Designing a minibinder against Thalassospira CheY

The target is CheY from Thalassospira, a response regulator of the kind that relays signals in bacterial chemotaxis. The site combines a helix near the start of its chain with loops and a second helix near the end. The binder is a helical protein of 74 residues. Every structure and binding outcome here comes from prediction, and none has been measured.

Target sequence: MVSIIDDDESVRSATASLLRSLGYNVRTFSEARSFLDHPERDDTTCIITDIQMPSMTGLELQQVLLAEHSQIPMIFVTGFPNEQSEKVVRRNGAKGFFAKPFQAQELIDCLEDILSRSD

Starting binder sequence: SRAERTRRLIREYVGEAEALMRELPDVPEAASVIGQARRAIRRVREGDSSPTAAGLLDVLIYQLREQLARKRAQ

Structure prediction before any mutation:
């Protein structure tokens, strides 16, 4: 299960549609808290999250999951990239960091690399 | 500037998306992606010039290209 977390409905829907067309099982969330509270969140094999979200940011989500000793790989996307944010999420174990706009193929390649290694 | 590059990309992506949609007739498999692309173009024409809007169009163009390739393979 790939979990997509993005507060923009159009982006969330388009990203889910892309991954489903490639054969991935996808669950979507408009908020990070909704993911954290989901009863089957541990079915997640990869998280794709926006950084800039209301209430809980992608960085804060990463910190919560680290405190819970989660092993779920995370890919971060952002319309507001900066070297400090990228450095922090990568130091905390992020498997991907993409500045919007990015090529859809780059996200797909990153995801396939992550999931092939989990085998 | 980054904002100027983003606006230029958005203009290019709108043109490409519209061209791709003209090549896809009423194919049920493409209807969802076409609907999403039309909404994304409307959002841009109503004033959204953000990197997020550009990224949305890029994802939808990828899917439109995939649908066109499938149509041509038949």
């Amino acid at each position: 299960m790939v979990s997509i977390i993005d507060d923009d409905e159009s982006v969330r829907s388009a990203t889910a549609s892309l991954l489903r067309s490639l054969g991935y099982n996808v669950r979507t969330f408009s908020e990070a808290r909704s993911f954290l509270d989901h009863p089957e969140r541990d079915d997640t094999t990869c998280i794709i999250t926006d950084i800039q979200m209301p209430s809980m940011t992608g960085l804060e989500l990463q910190q919560v999951l680290l405190a819970e000793h989660s092993q779920i790989p995370m890919i971060f996307v952002t319309g507001f990239p900066n070297e400090q944010s990228e450095k922090v999420v990568r130091r905390n174990g992020a498997k991907g960091f993409f500045a919007k706009p990015f090529q859809a193929q780059e996200l797909i390649d990153c995801l396939e690399d992550i999931l092939s290694r989990s085998d | 500037s980054r904002a100027e590059r983003t606006r230029r990309l958005i203009r290019e992506y709108v043109g490409e998306a519209e061209a791709l949609m003209r090549e896809l007739p009423d194919v049920p498999e493409a209807a969802s992606v076409i609907g999403q692309a039309r909404r994304a173009i409307r959002r841009v024409r109503e004033g959204d010039s953000s990197p997020t809007a550009a990224g949305l169009l890029d994802v939808l163009i990828y899917q439109l290209r995939e649908q066109l390739a499938r149509k041509r393979a038949q």

On the target, the first helix presents Ser10, Val11, Ser13, Ala14, Ser17 and Leu18, with Asp8 in the preceding loop. Beside it, a loop from Lys100 to Gln103 leads into the helix bearing Ala104, Gln105 and Ile108. The binder lays its third helix across this surface, with further contacts from the other two. Each mutant is made from the running best, initially the starting binder, and compared with it.

We begin with binder Leu56 to Thr, and predicted binding moves sharply downward from the running best. Leu56, in the third helix, rests against target Ser10 and Val11, whereas the mutant cannot be placed on the target with confidence. Threonine is shorter, more polar and less suited to a helix, so it probably covers this patch poorly.

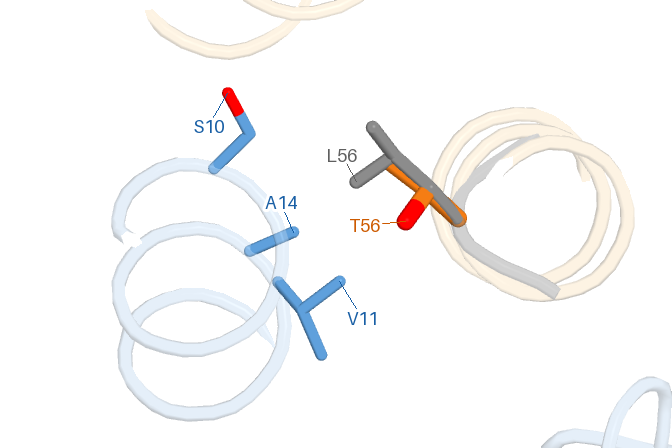
Leu56 to Thr, laid onto the earlier pose near target Ser10, Val11 and Ala14, with the old side chain gray, the new one orange and target residues blue. These views use one predicted model apiece and draw its polar contacts as dashes; the text counts only contacts that most of the models share.

The Pro51 to Gln variant is predicted to be a weaker binder than the running best. Pro51 sits early in the binder's third helix, against target Lys100. Glutamine yields no reliable arrangement of the complex. Proline's rigid ring may both shape the start of the helix and offer a compact surface to the lysine.

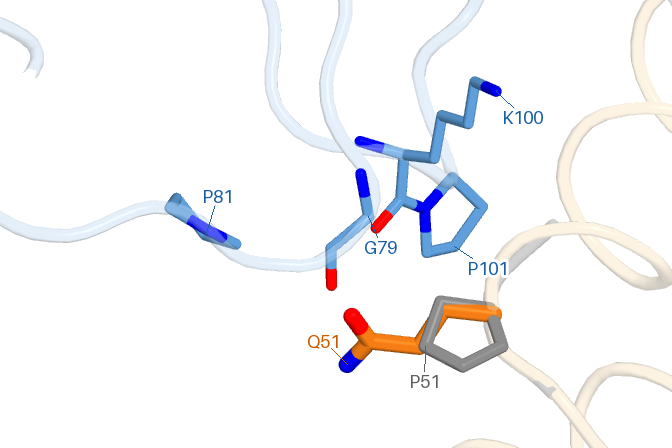
Pro51 to Gln, with target Gly79, Pro81, Lys100 and Pro101.

The binder with Tyr13 to Trp should bind less avidly than the running best. Tyr13, in the binder's first helix, has no consistent contact with the target, and the tryptophan mutant's placement is uncertain. The contacts do not explain this loss.

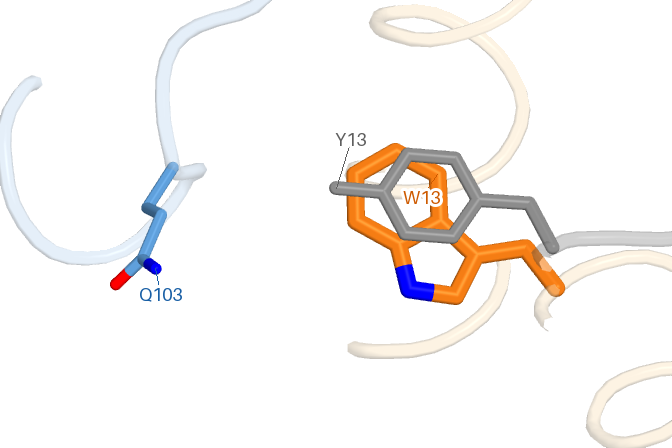
Tyr13 to Trp, with target Gln103.

For Arg43 to Tyr, the computed result is a large loss relative to the running best. Arg43 reaches from the binder's second helix to form a salt bridge with target Asp8. Tyrosine has no positive charge to pair with the aspartate, a likely reason that the mutant finds no convincing fit.

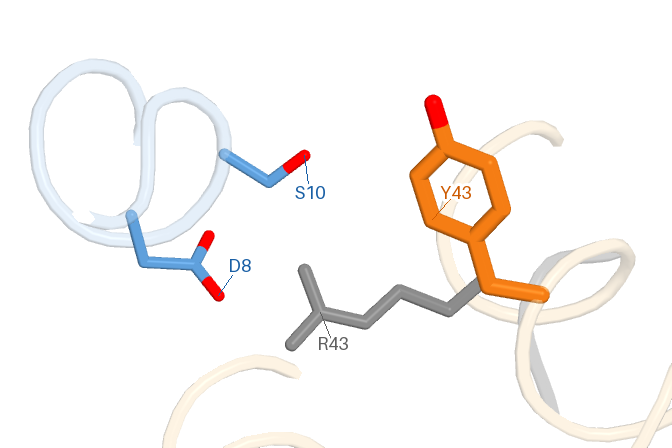
Arg43 to Tyr, laid onto the earlier pose near target Asp8 and Ser10.

With Arg43 to Lys, modelled binding falls far below the running best. Lysine keeps the charge, yet the complex is again poorly defined. Pairing with target Asp8 seems to need more than charge: arginine reaches farther, and its flat guanidinium group can hydrogen-bond to both oxygens of a carboxylate.

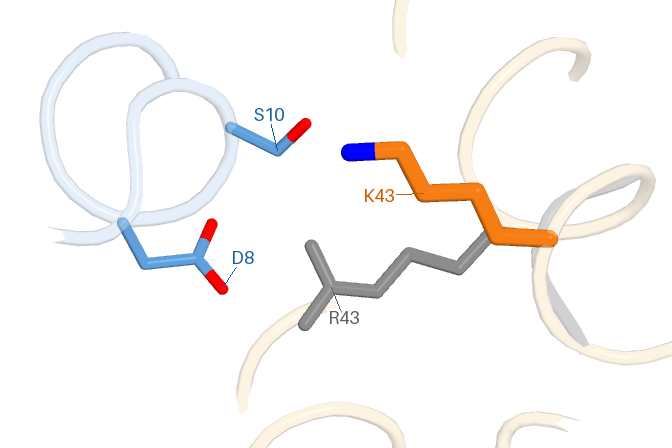
Arg43 to Lys, laid onto the earlier pose near target Asp8 and Ser10.

The Leu60 to Tyr variant is a much weaker binder in the prediction. Leu60, on the binder's third helix, touches target Ala14, and with tyrosine no dependable pose emerges. Alanine's small side chain lets helices approach closely, which may leave too little room for an aromatic ring.

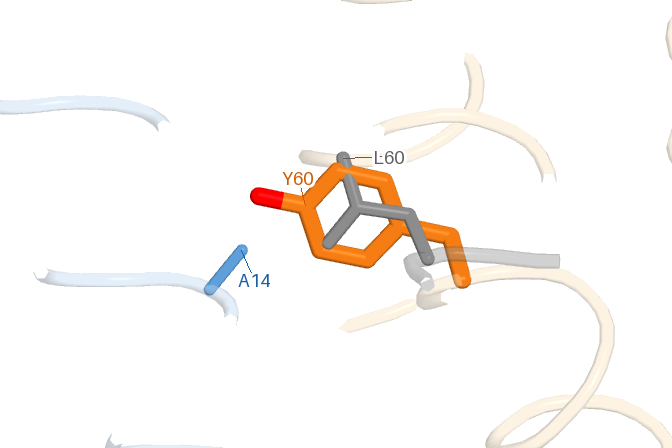
Leu60 to Tyr, with target Ala14.

The binder with Asp58 to Glu is expected to bind far less avidly than the running best. From the third helix, Asp58 lies against target Gln103 and hydrogen-bonds to the backbone of Ala104. The glutamate mutant has no trustworthy placement. Backbone hydrogen bonds demand precise geometry, and an extra methylene plausibly carries the same charge past its partner.

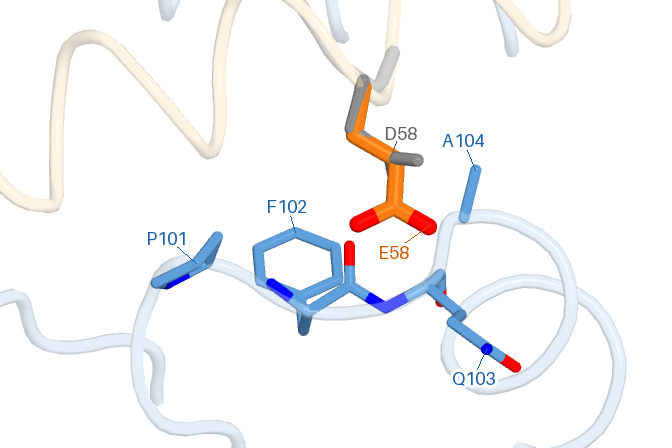
Asp58 to Glu, with target Pro101, Phe102, Gln103 and Ala104.

Leu56 to Tyr gives a large predicted loss against the running best. Where leucine meets target Ser10 and Val11, tyrosine introduces a broad ring and a hydroxyl, and the binder's position becomes uncertain. Taken with threonine, this suggests that the patch tolerates neither a small polar residue nor a large one.

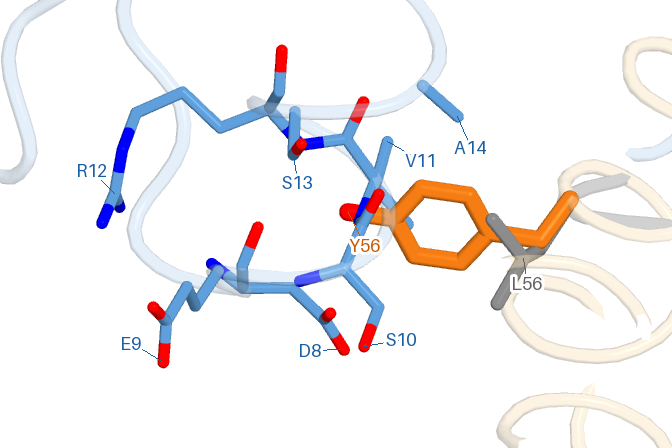
Leu56 to Tyr, laid onto the earlier pose beside target Asp8 through Ala14.

After Leu56 to Phe, computed binding drops steeply from the running best. Phenylalanine is nonpolar like leucine, but it too leaves the complex unresolved. Tyrosine's hydroxyl therefore seems unlikely to be the whole problem. All three replacements fit the idea that target Ser10 and Val11 favor leucine's particular size and shape.

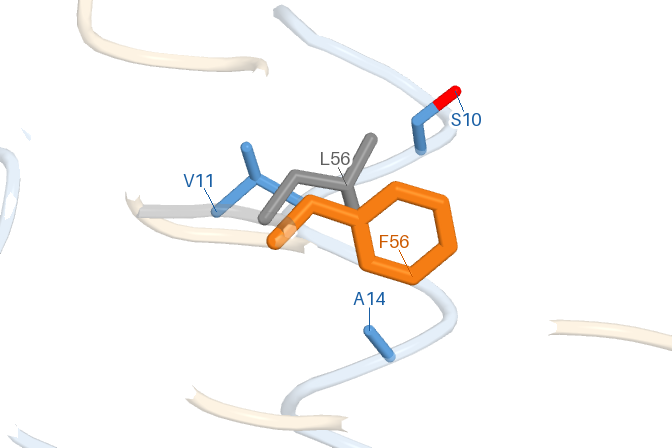
Leu56 to Phe, with target Ser10, Val11 and Ala14.

The Pro51 to Ile variant is modelled as much weaker than the running best. Isoleucine could in principle offer target Lys100 a nonpolar surface as proline does, but no clear binding arrangement appears. Since polar and nonpolar replacements both lose, proline's compact shape or backbone constraint probably matters.

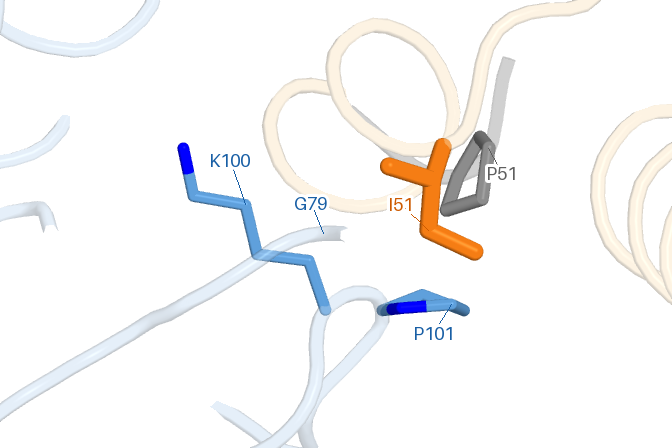
Pro51 to Ile, with target Gly79, Lys100 and Pro101.

The binder with Gln63 to Met should hold the target less tightly than the running best. Gln63, in the third helix, nestles against target Ser17 and Leu18, hydrogen-bonding to Ser17 and to the backbone of Ala14 and Leu18. Methionine is similar in size but lacks the amide, and losing those bonds may be why the mutant cannot be positioned reliably.

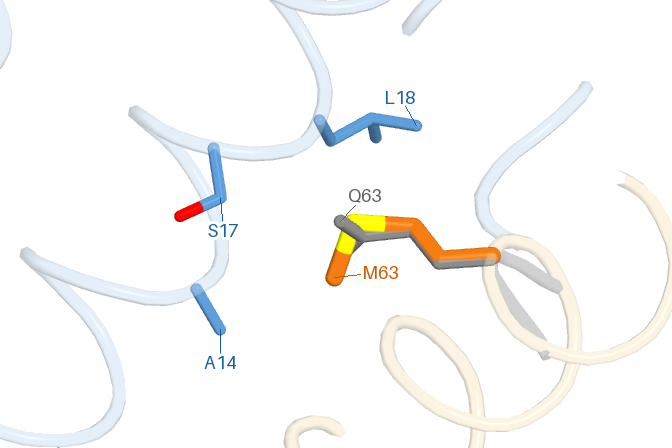
Gln63 to Met, with target Ala14, Ser17 and Leu18.

For Tyr13 to Phe, the prediction is a loss relative to the running best. Only a hydroxyl is removed, from a residue with no stable target contact, yet the pose becomes doubtful. As with tryptophan, the contacts offer no explanation, though an effect on the binder's own fold is possible.

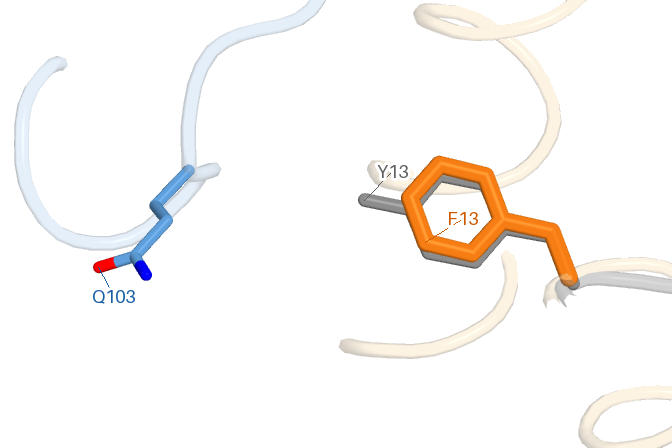
Tyr13 to Phe, with target Gln103.

With Gln36 to Met, predicted binding moves upward from the running best. Gln36, in the binder's second helix, hydrogen-bonds to the backbone of target Ala14. Methionine gives up that bond and lies along Ser13, Ala14 and Ser17, and the broader contact apparently outweighs the loss. The same exchange is unfavorable at position 63, so its value depends on the surroundings. This mutant becomes the running best.

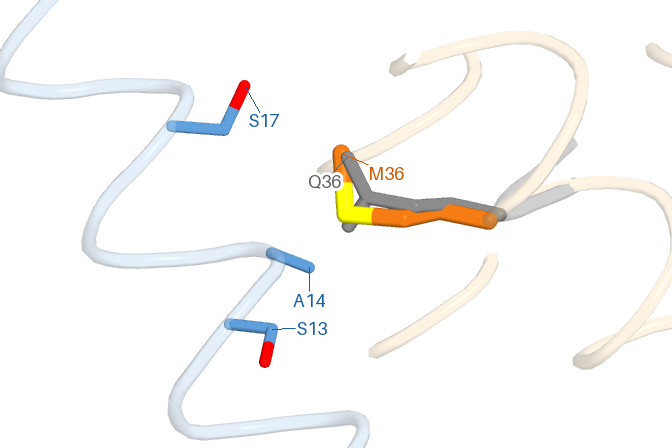
Gln36 to Met, with target Ser13, Ala14 and Ser17.

The Met36 to Leu variant is predicted to bind much more weakly than the new running best. Leucine keeps the contact with target Ser13 but loses Ala14 and Ser17. Being nonpolar is evidently not enough, and methionine's longer, unbranched chain probably follows the helix surface better. Met36 stays.

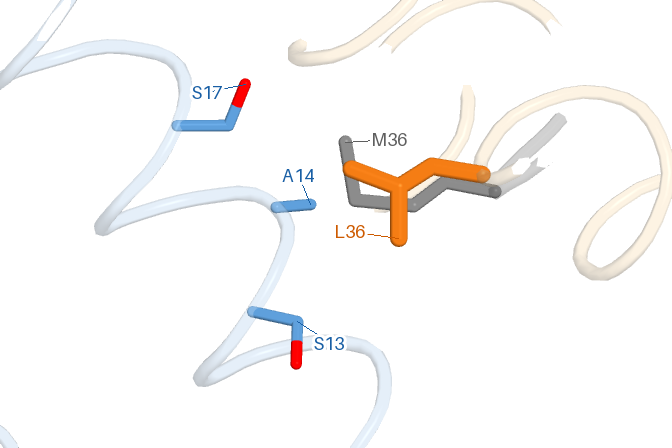
Met36 to Leu, with target Ser13, Ala14 and Ser17.

The binder with Tyr62 to Ala should bind far less avidly than the running best. Tyr62 extends from the third helix to target Leu18, Ala104, Gln105 and Ile108, and hydrogen-bonds to Gln105. The mutant adopts a different pose, with Ala62 beside Ser10 and Val11. This suggests that the ring anchors the binder by bridging the two target helices.

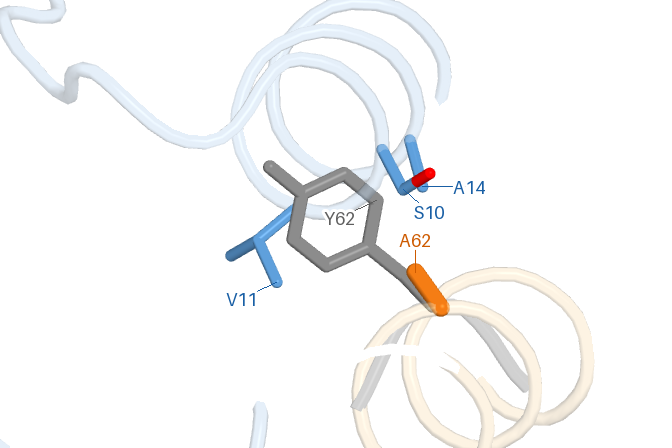
Tyr62 to Ala, with the old binder laid onto the new pose near target Ser10, Val11 and Ala14.

For Gly55 to Leu, the computed result is a gain over the running best. Gly55, in the binder's third helix, only grazes target Pro101, whereas leucine reaches Lys100 and Phe102. Elsewhere, binder Thr52 gains a hydrogen bond to Lys100, and Met36 loses touch with target Ser17. Leucine likely fills vacant space against the loop, and it may also steady the helix. It joins Met36 in the running best.

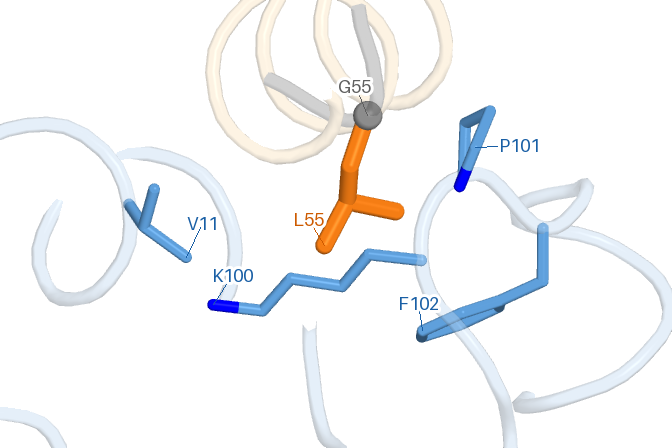
Gly55 to Leu, with target Val11, Lys100, Pro101 and Phe102.

When Tyr62 to Ala is made on this background, modelled binding moves far downward from the running best. The tyrosine here contacts target Leu18, Ala104 and Ile108 and hydrogen-bonds to Gln105. Without it, no credible pose is found, so the added contact from Leu55 does not appear to substitute for this anchor.

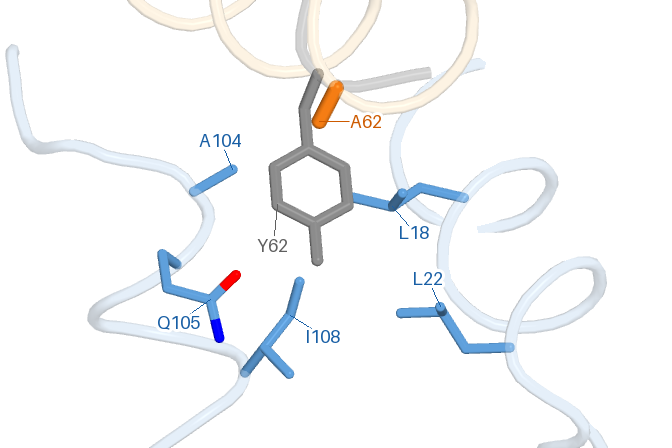
Tyr62 to Ala, with target Leu18, Leu22, Ala104, Gln105 and Ile108.

The Val59 to Leu variant is predicted to be a stronger binder than the running best. Val59, in the binder's third helix, touches target Ala14 and Leu18. Leucine keeps Ala14 and exchanges Leu18 for Ala104, so it spans both target helices. That longer reach, perhaps helped by leucine's greater preference for helices, may explain the gain. The mutation is kept.

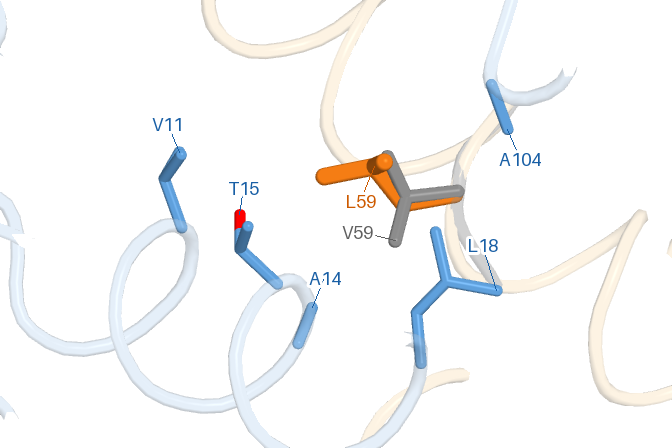
Val59 to Leu, with target Val11, Ala14, Thr15, Leu18 and Ala104.

The best design overall thus carries Gln36 to Met, Gly55 to Leu and Val59 to Leu. It is predicted to bind far better than the starting binder, with a confidently modelled interface.

Final binder sequence: SRAERTRRLIREYVGEAEALMRELPDVPEAASVIGMARRAIRRVREGDSSPTAALLLDLLIYQLREQLARKRAQ

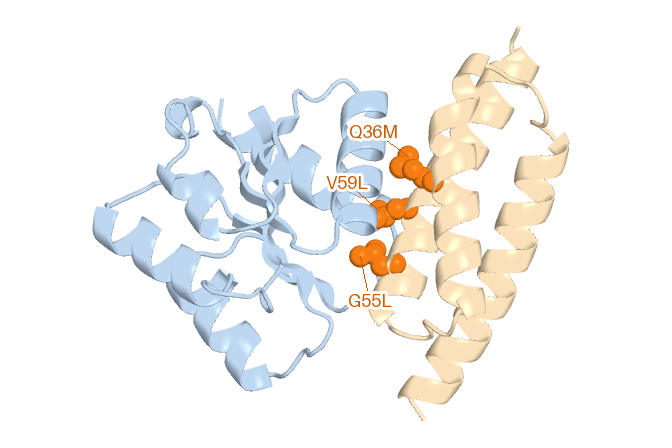
The final complex, with the target pale blue, the binder pale orange and side chains that differ from the start as orange spheres.

For this target, the predictions favor a closely fitted nonpolar core on the binder's third helix. That means leucine at 55 against target Lys100, Pro101 and Phe102, at 56 against Ser10 and Val11, at 59 between Ala14 and Ala104, and at 60 against Ala14. Binder Tyr62 bridges the target helices, Pro51 meets Lys100, and a flexible methionine at 36 covers Ser13 and Ala14. Around this core, they favor polar groups with the proper reach: binder Arg43 for target Asp8, Asp58 for the Ala104 backbone, and Gln63 for Ser17 and the neighboring backbone.

The predictions argue against aromatic rings at binder positions 56 and 60, threonine at 56, leucine at 36, removing the ring at 62, and replacing Pro51 or Tyr13. They also discourage the seemingly conservative swaps of Arg43 to Lys, Asp58 to Glu and Gln63 to Met. The modelled gains come from extending nonpolar contact where there appears to be room, while leaving those anchors intact.